# Changing a nanobody against a superfamily II helicase

A tyrosine, able both to pack against hydrocarbon and to form hydrogen bonds, sits in a loop between two helical stretches of the target. That target is a superfamily II DNA or RNA helicase from Desulfovibrionaceae, or possibly one domain of it.

Target sequence: MTNDKAFGNVIYSYTRAQAIADGVLIDVTAEAKAHGFKVPVAITDHLFNVYVDAPTGLEAEGQSTAGRLHDLLTLAMLAARTSKGTDRAYFKISFLMTPGKIETVEVIAHIGPGDHGEPVLTIMLPEDD

Starting nanobody: EVQLVESGGGLVQPGRSLTLSCAASGFTLSNSLMGWYRQAPGKQRELVAAIIAGRTDYADSVKGRFTISRDNAKNSIYLQMNSLRPEDTALYYCARDPGPFIGTGRTVWGQGTQVTVSS

Predicted complex (target, then binder):
């Protein structure tokens, strides 16, 4: 049964492509290929801005956004390989936030349908899920 | 635990205004697809307004009269209802819908707040 009156307007049909265009999701597919991912990969705005984007003043500590993204994708791939029979893999990752302060956070890697039904991976904090 | 708590409902005369509030806990609103729904007695629940990122949408019956907004600092969404009519009488629910990027998440509903528009 087709119901053209239900939530068929632009906002209710909010797509993954729109989410990337809006910055709600950050497309990291190119970087993820280097870690063996065979599907499109994005991370949520919240995970990126709070943890993955390197805080200012940590350059002397060897911190960079690229390095933190590399670490995230490495752990996400490991978690995905060890989590059979589920659409969600959970893992923990530690981020240096200031000199002497490390935060350990739980992260979710979720495999689900993209805008055309293709498998896509979204990496998020539990509060984004 | 994800929770939504609505407030601000009441009895008002036709033509008057109300503001509904929905306080969220257990998740971050700024990246969530949020909406207001309403259900009148004997009718199906219907979408009233939705918001995600900088986008909003409204049911045709409320366009120009109702405005959905978000306050990220208070982790809350609001529904400003102007020029209220008797047909707006309903139990109003705040909801978090599964986003296009969350897959199989369930809609989370509040308990609802009653709006009654009567002379």
């Amino acid at each position: 049964m087709t119901n053209d009156k239900a939530f068929g307007n632009v906002i209710y049909s909010y797509t993954r492509a729109q989410a990337i265009a809006d910055g709600v999701l950050i497309d990291v597919t190119a970087e993820a290929k280097a870690h063996g991912f065979k599907v499109p990969v994005a991370i949520t705005d919240h995970l990126f801005n709070v943890y993955v984007d390197a805080p200012t003043g940590l350059e002397a500590e060897g911190q960079s956004t690229a390095g933190r993204l590399h670490d995230l994708l490495t752990l996400a791939m490991l978690a995905a390989r060890t989590s059979k029979g589920t659409d969600r893999a959970y893992f923990k990752i530690s981020f240096l936030m200031t000199p002497g302060k490390i935060e350990t956070v739980e992260v979710i890697a979720h495999i689900g349908p993209g805008d055309h039904g293709e498998p896509v991976l979204t990496i998020m904090l539990p509060e984004d899920d | 635990e994800v929770q939504l708590v609505e407030s601000g409902g009441g009895l008002v005369q036709p033509g008057r205004s109300l503001t509904l509030s929905c306080a969220a806990s257990g998740f971050t609103l700024s990246n969530s697809l949020m909406g207001w729904y309403r259900q009148a007695p004997g009718k199906q629940r219907e979408l009233v307004a939705a918001i995600i990122a900088g986008r909003t949408d409204y049911a045709d019956s409320v366009k120009g009269r109702f405005t959905i907004s978000r306050d990220n600092a208070k982790n809350s969404i609001y529904l400003q209802m102007n020029s209220l009519r008797p047909e707006d009488t309903a139990l109003y629910y705040c909801a978090r819908d599964p986003g296009p990027f969350i897959g199989t998440g369930r809609t989370v509903w509040g308990q609802g707040t009653q709006v009654t528009v009567s002379s």

All structures and outcomes here were predicted by computer, and none has been tested in the laboratory. Each round was compared with the parent, the best design up to that point. Numbering runs sequentially along each chain rather than following an antibody scheme.

## Round 1: Ile52Arg/Arg55Asn/Thr56Arg/Asp57Asn

Ile52Arg/Arg55Asn/Thr56Arg/Asp57Asn made the modelled interaction weaker. These changes added positive charge to the binder's CDR2, but neither the starting design nor the variant could be placed reliably on the target, so contacts offered no explanation.

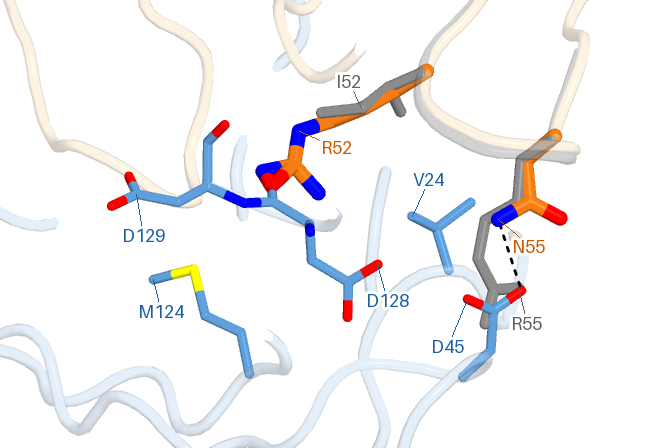
Arg55Asn and Ile52Arg near target Val24, Asp45 and Asp129, with the old binder laid onto the new pose (old side chains gray, new ones orange, target residues blue). Only one of the repeated predictions is pictured each time, with dashes for its possible hydrogen bonds; the text goes by what most predictions agree on, which may be fewer bonds.

## Round 2: Thr104Arg

Thr104Arg, in CDR3, left the modelled interaction about the same. The binding position remained uncertain, and the starting design stayed the parent.

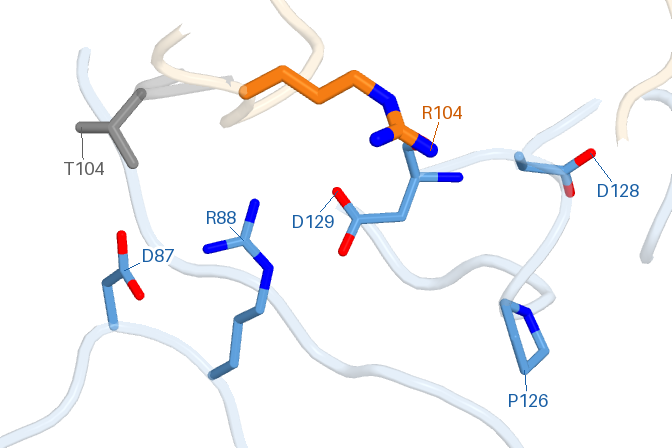
Thr104Arg with target Asp87, Arg88 and Asp129.

## Round 3: Asn31Gly/Arg96Lys/Ile102Leu/Thr104Arg

Asn31Gly/Arg96Lys/Ile102Leu/Thr104Arg was expected to be a stronger binder and became the parent. The nanobody now had a defined position. In its CDR3, Lys96 hydrogen-bonded to the backbone of target Glu127, and Leu102 rested against target Met124 and Asp129. Binder Arg104 lay against target Arg88 despite their shared positive charge, while Gly31 in CDR1 grazed target Val24 and Asp45.

Since Thr104Arg had done little alone, the gain probably required at least one of the other changes.

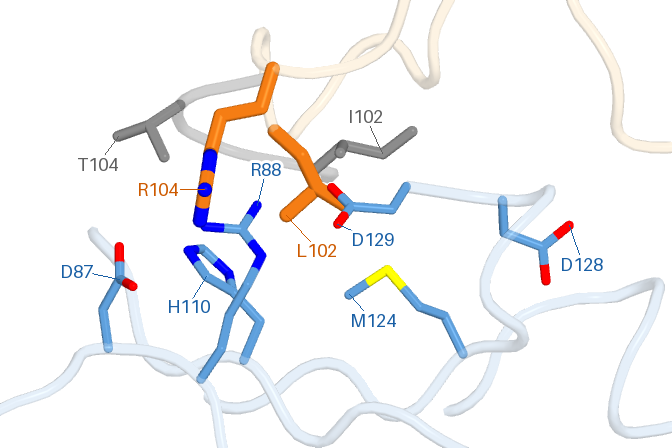
Ile102Leu and Thr104Arg with target Arg88, Met124 and Asp129.

## Round 4: Gly26Tyr/Ser30Arg

With Gly26Tyr/Ser30Arg the modelled interaction got stronger, and both CDR1 changes were carried forward. Binder Ser30 had hydrogen-bonded to target Asp45, and arginine turned this into a salt bridge, adding attraction between opposite charges. Binder Gly26 had brushed target His46 and Glu127, whereas the tyrosine made no lasting contact. The salt bridge was the likelier source of the gain, although neither change was tried alone.

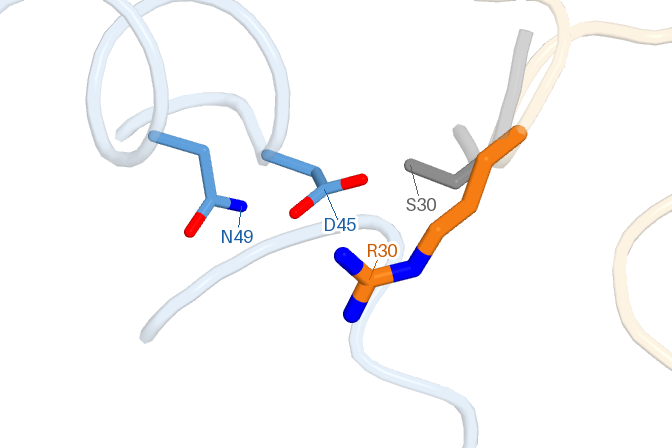
Ser30Arg with target Asp45 and Asn49.

## Round 5: Leu33Arg/Arg55Tyr/Tyr58Val/Arg104Lys

Leu33Arg/Arg55Tyr/Tyr58Val/Arg104Lys was expected to be a much weaker binder and was dropped. Its placement was uncertain, leaving only the parent's contacts as clues. Binder Arg55 had lain along target Tyr14 and Gln18 and formed a salt bridge with Asp22, which tyrosine cannot do. Leu33Arg also put a charge where the binder had lightly met the target's nonpolar Val10. Either could have contributed.

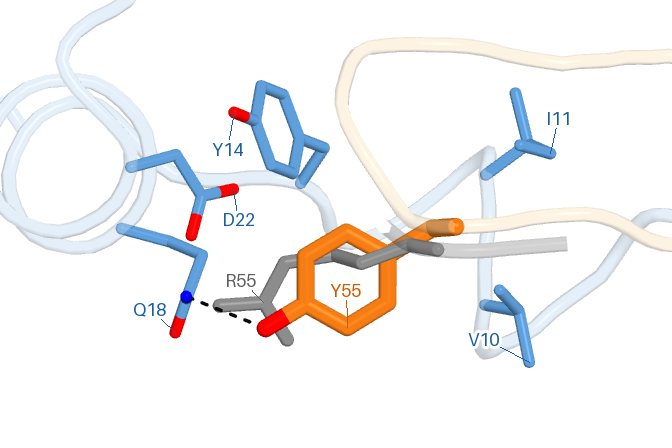
Arg55Tyr with target Tyr14, Gln18 and Asp22.

## Round 6: Ala53His

Ala53His weakened the modelled interaction, so the parent kept its alanine. Both side chains at this CDR2 position sat against target Asp22. The bulkier ring gained no new partner and may have fitted less well, but the contacts did not settle the cause.

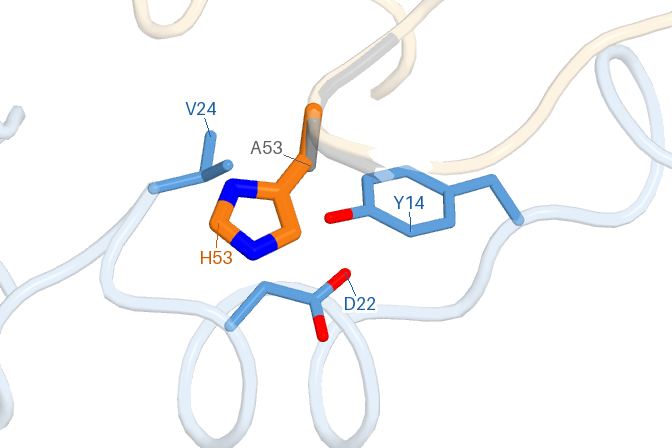
Ala53His with target Tyr14, Asp22 and Val24.

## Round 7: Ser32Phe/Arg104Ile

The modelled interaction became far weaker with Ser32Phe/Arg104Ile, and the pair was discarded. Binder Ser32 had had no stable partner on the target, while Arg104 had leaned on target Arg88. The variant had no dependable placement. A large ring might have distorted CDR1, or the arginine might have been missed.

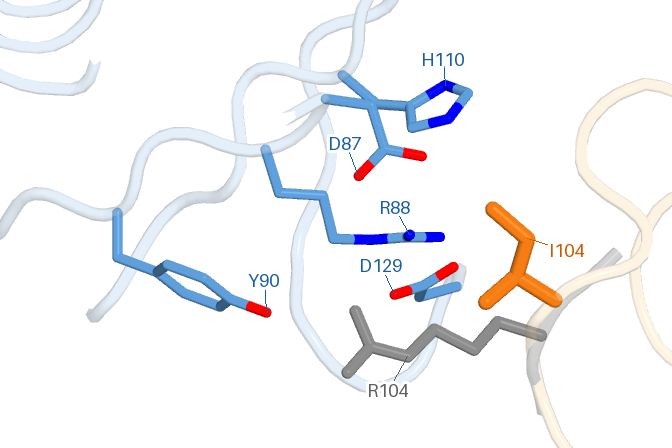
Arg104Ile with target Arg88, Tyr90 and Asp129.

## Round 8: Arg30Lys/Ala53Trp/Arg55Leu/Arg104Gln

Arg30Lys/Ala53Trp/Arg55Leu/Arg104Gln was expected to bind far more weakly, and the parent stood. No clear binding mode emerged. Lysine could in principle have kept the salt bridge to target Asp45, but leucine could not keep the one to target Asp22. Tryptophan also added bulk beside Asp22, making that part of the interface a plausible source of trouble.

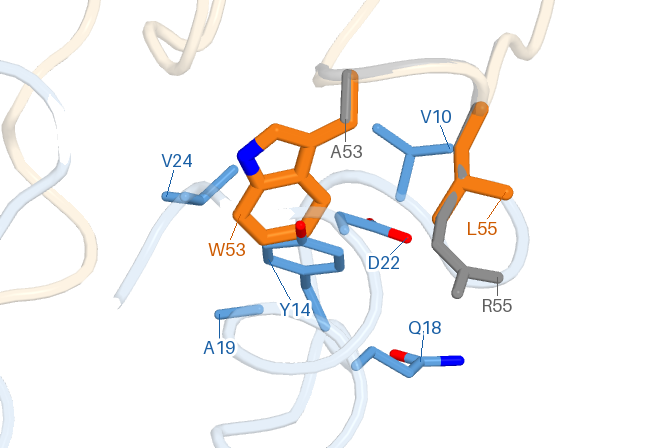
Arg55Leu and Ala53Trp near target Tyr14, Gln18 and Asp22, with the variant laid onto the earlier design's pose.

## Round 9: Ile52Phe/Thr56Met/Pro100Met/Arg104Lys

Ile52Phe/Thr56Met/Pro100Met/Arg104Lys greatly weakened the modelled interaction and was set aside. Binder Ile52 and Pro100 had both pressed against target Tyr14, and binder Thr56 had skimmed target Val10. Larger side chains may have spoiled this fit, though the variant's position was too uncertain to show it.

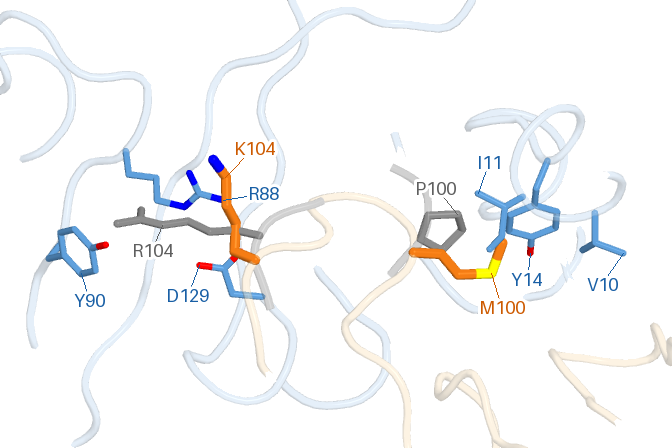
Arg104Lys and Pro100Met with target Tyr14, Arg88 and Asp129.

## Round 10: Arg55Lys/Gly105Arg

A much weaker binder was predicted for Arg55Lys/Gly105Arg, and neither change was kept. The nanobody lost its defined position. Lysine preserved the charge facing target Asp22, but lacked arginine's reach and flat end group. Binder Gly105 had shared a backbone-to-backbone hydrogen bond with target Asp129, a close approach that a side chain might hinder. The two effects could not be separated.

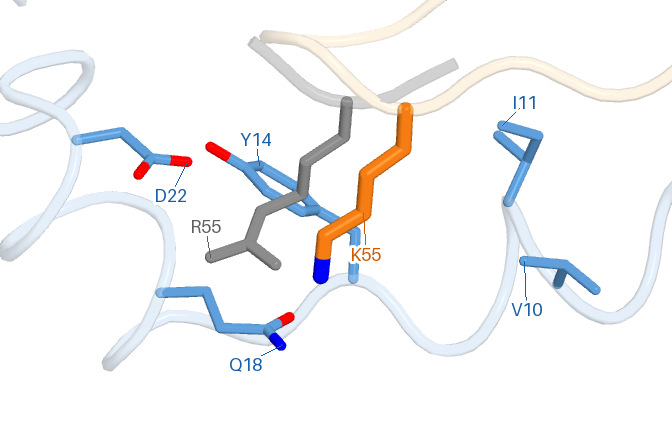
Arg55Lys with target Tyr14, Gln18 and Asp22.

## Round 11: Arg55Ser/Leu102Asn/Arg104Glu/Gly105His

Arg55Ser/Leu102Asn/Arg104Glu/Gly105His made the modelled interaction much weaker and was not retained. Glutamate might seem a natural partner for target Arg88, but the variant could not be placed with any certainty. It gave up the arginine paired with target Asp22. It also replaced binder Leu102 and Gly105, whose backbones had hydrogen-bonded to target Arg88 and Asp129, respectively. Any benefit from the charge reversal could have been masked.

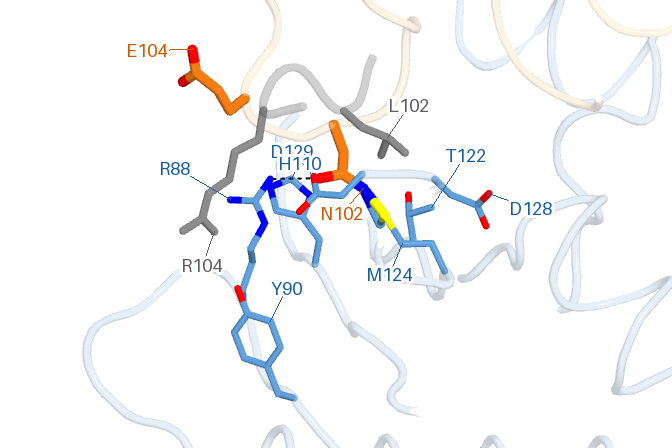
Leu102Asn and Arg104Glu with target Arg88, Met124 and Asp129.

## Round 12: Leu33Val/Ala53Asn/Tyr58Trp/Arg104Lys

Leu33Val/Ala53Asn/Tyr58Trp/Arg104Lys was expected to be a far weaker binder, leaving the parent unchanged. Binder Leu33, Ala53 and Arg104 had met target Val10, Asp22 and Arg88, respectively, while Tyr58 had no consistent partner. Although the changes were mostly conservative, the binding mode was lost, for reasons the contacts did not reveal.

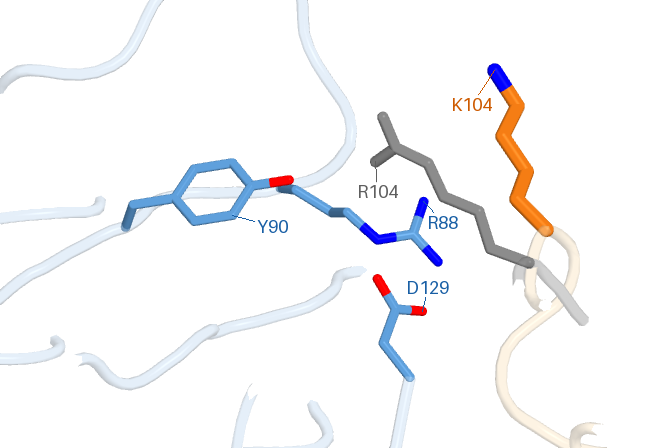
Arg104Lys with target Arg88, Tyr90 and Asp129.

## Round 13: Ser32Glu/Gly105Pro

Ser32Glu/Gly105Pro sharply weakened the modelled interaction and was dropped. No trustworthy placement remained. Proline restricts the backbone and lacks an amide hydrogen, so it may have disrupted the bond between binder Gly105 and target Asp129. Glutamate replaced a serine with no lasting contact, but its charge may have suited this acidic site poorly.

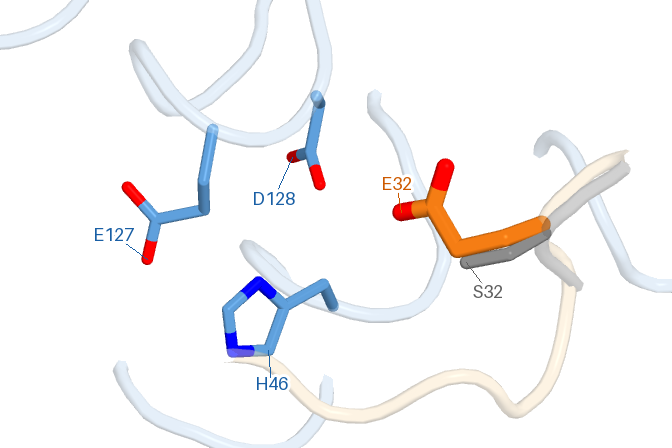
Ser32Glu with target His46, Glu127 and Asp128.

## Round 14: Pro100Leu/Arg104Leu

With Pro100Leu/Arg104Leu the nanobody was expected to be a weaker binder, so the parent was retained. Binder Leu100 lay against target Ile11, whereas proline had met Tyr14. Binder Leu104 exchanged the contact with target Arg88 for a backbone hydrogen bond to Asp129. Losing proline's stiffness or its tyrosine contact may have outweighed any relief from charge repulsion.

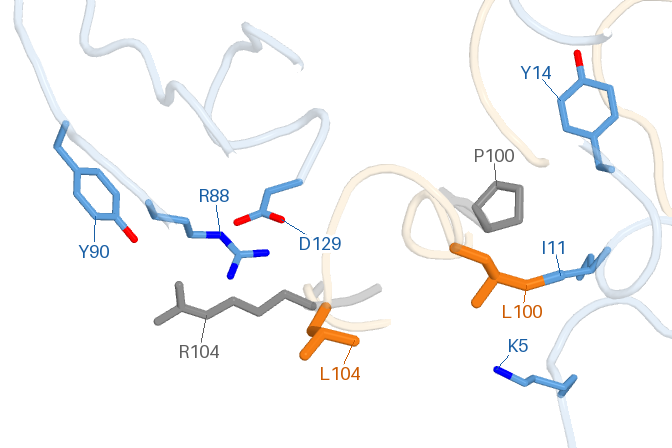
Arg104Leu and Pro100Leu with target Ile11, Tyr14, Arg88 and Asp129.

## Round 15: Gly99Leu

Gly99Leu made the modelled interaction much stronger and was carried forward. The CDR3 glycine had made no persistent contact, whereas leucine nestled against target Tyr14 and Val24, whose ring and branched hydrocarbon suit a nonpolar partner.

Other contacts followed: binder Ala50, Pro100 and Phe101 gained packing against target Val10, Tyr12 and Thr15, respectively. This single change probably filled a gap and helped the surrounding residues sit closer.

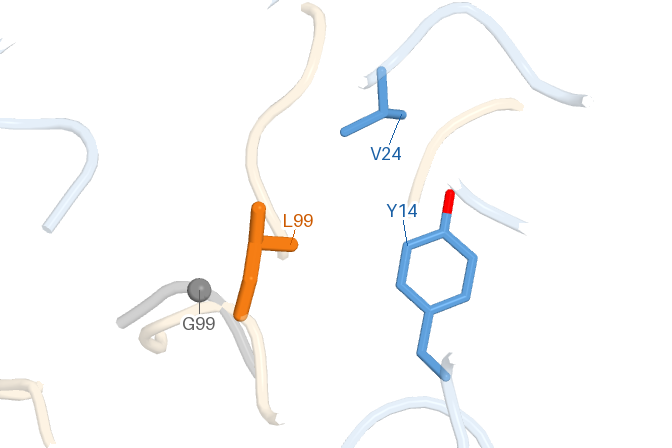
Gly99Leu with target Tyr14 and Val24.

## Round 16: Ile52Leu

The modelled interaction got weaker with Ile52Leu, and isoleucine stayed. In the parent, this CDR2 residue touched target Val10, Tyr14 and Val24, but leucine kept only Tyr14. Binder Leu47 and Ala50 lost their packing against target Ile11 and Val10, and binder Asp57 lost its hydrogen bond to the backbone of target Asn9.

A new backbone hydrogen bond from binder Thr28 to target His46 evidently did not compensate. Because leucine and isoleucine differ only in where they branch, shape appeared to matter here.

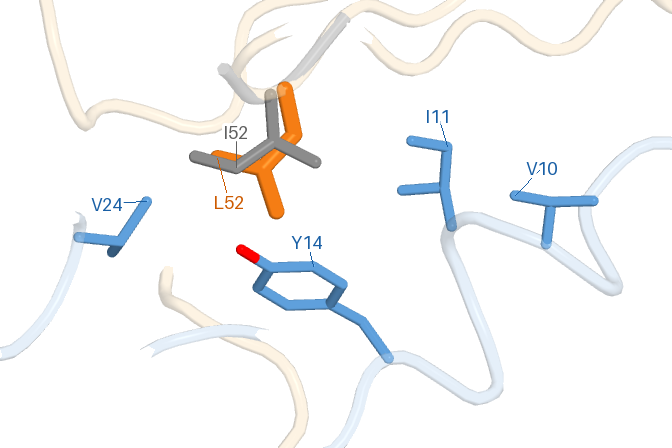
Ile52Leu with target Val10, Ile11, Tyr14 and Val24.

## The resulting design

The best design came from round 15 and carried Gly26Tyr/Ser30Arg/Asn31Gly/Arg96Lys/Gly99Leu/Ile102Leu/Thr104Arg. It had a confidently modelled interface and was expected to be a much stronger binder than the start.

Final sequence: EVQLVESGGGLVQPGRSLTLSCAASYFTLRGSLMGWYRQAPGKQRELVAAIIAGRTDYADSVKGRFTISRDNAKNSIYLQMNSLRPEDTALYYCAKDPLPFLGRGRTVWGQGTQVTVSS

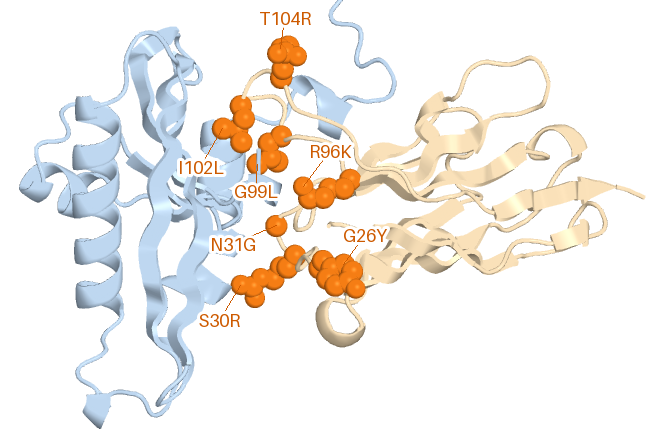
The whole final complex, with the target pale blue, the binder pale orange and side chains that differ from the start as orange spheres.

## What this target wants from a binder

The predictions favored close nonpolar packing around target Tyr14, Val10, Ile11 and Val24. The clearest evidence, from single changes, supported leucine at binder position 99 and isoleucine at 52. Binder Leu33, Leu47, Ala50, Pro100 and Phe101 extended this surface, while Leu102 covered target Thr122 and Met124.

Around that core, the favored design met acidic residues with basic ones. Binder Arg30 paired with target Asp45 and hydrogen-bonded to Asn49, binder Arg55 paired with target Asp22, and binder Lys96 reached the backbone of target Glu127. These positions changed only in combinations, so their individual worth was less certain.

The predictions argued against histidine in place of the binder's small Ala53 and against leucine at 52. More tentatively, they discouraged replacing binder Arg55, Pro100 or Gly105, or enlarging Ser32. The role of binder Arg104 remained unresolved: every variant that replaced it was predicted to be weaker, but each carried other changes, and it was not among the final interface contacts.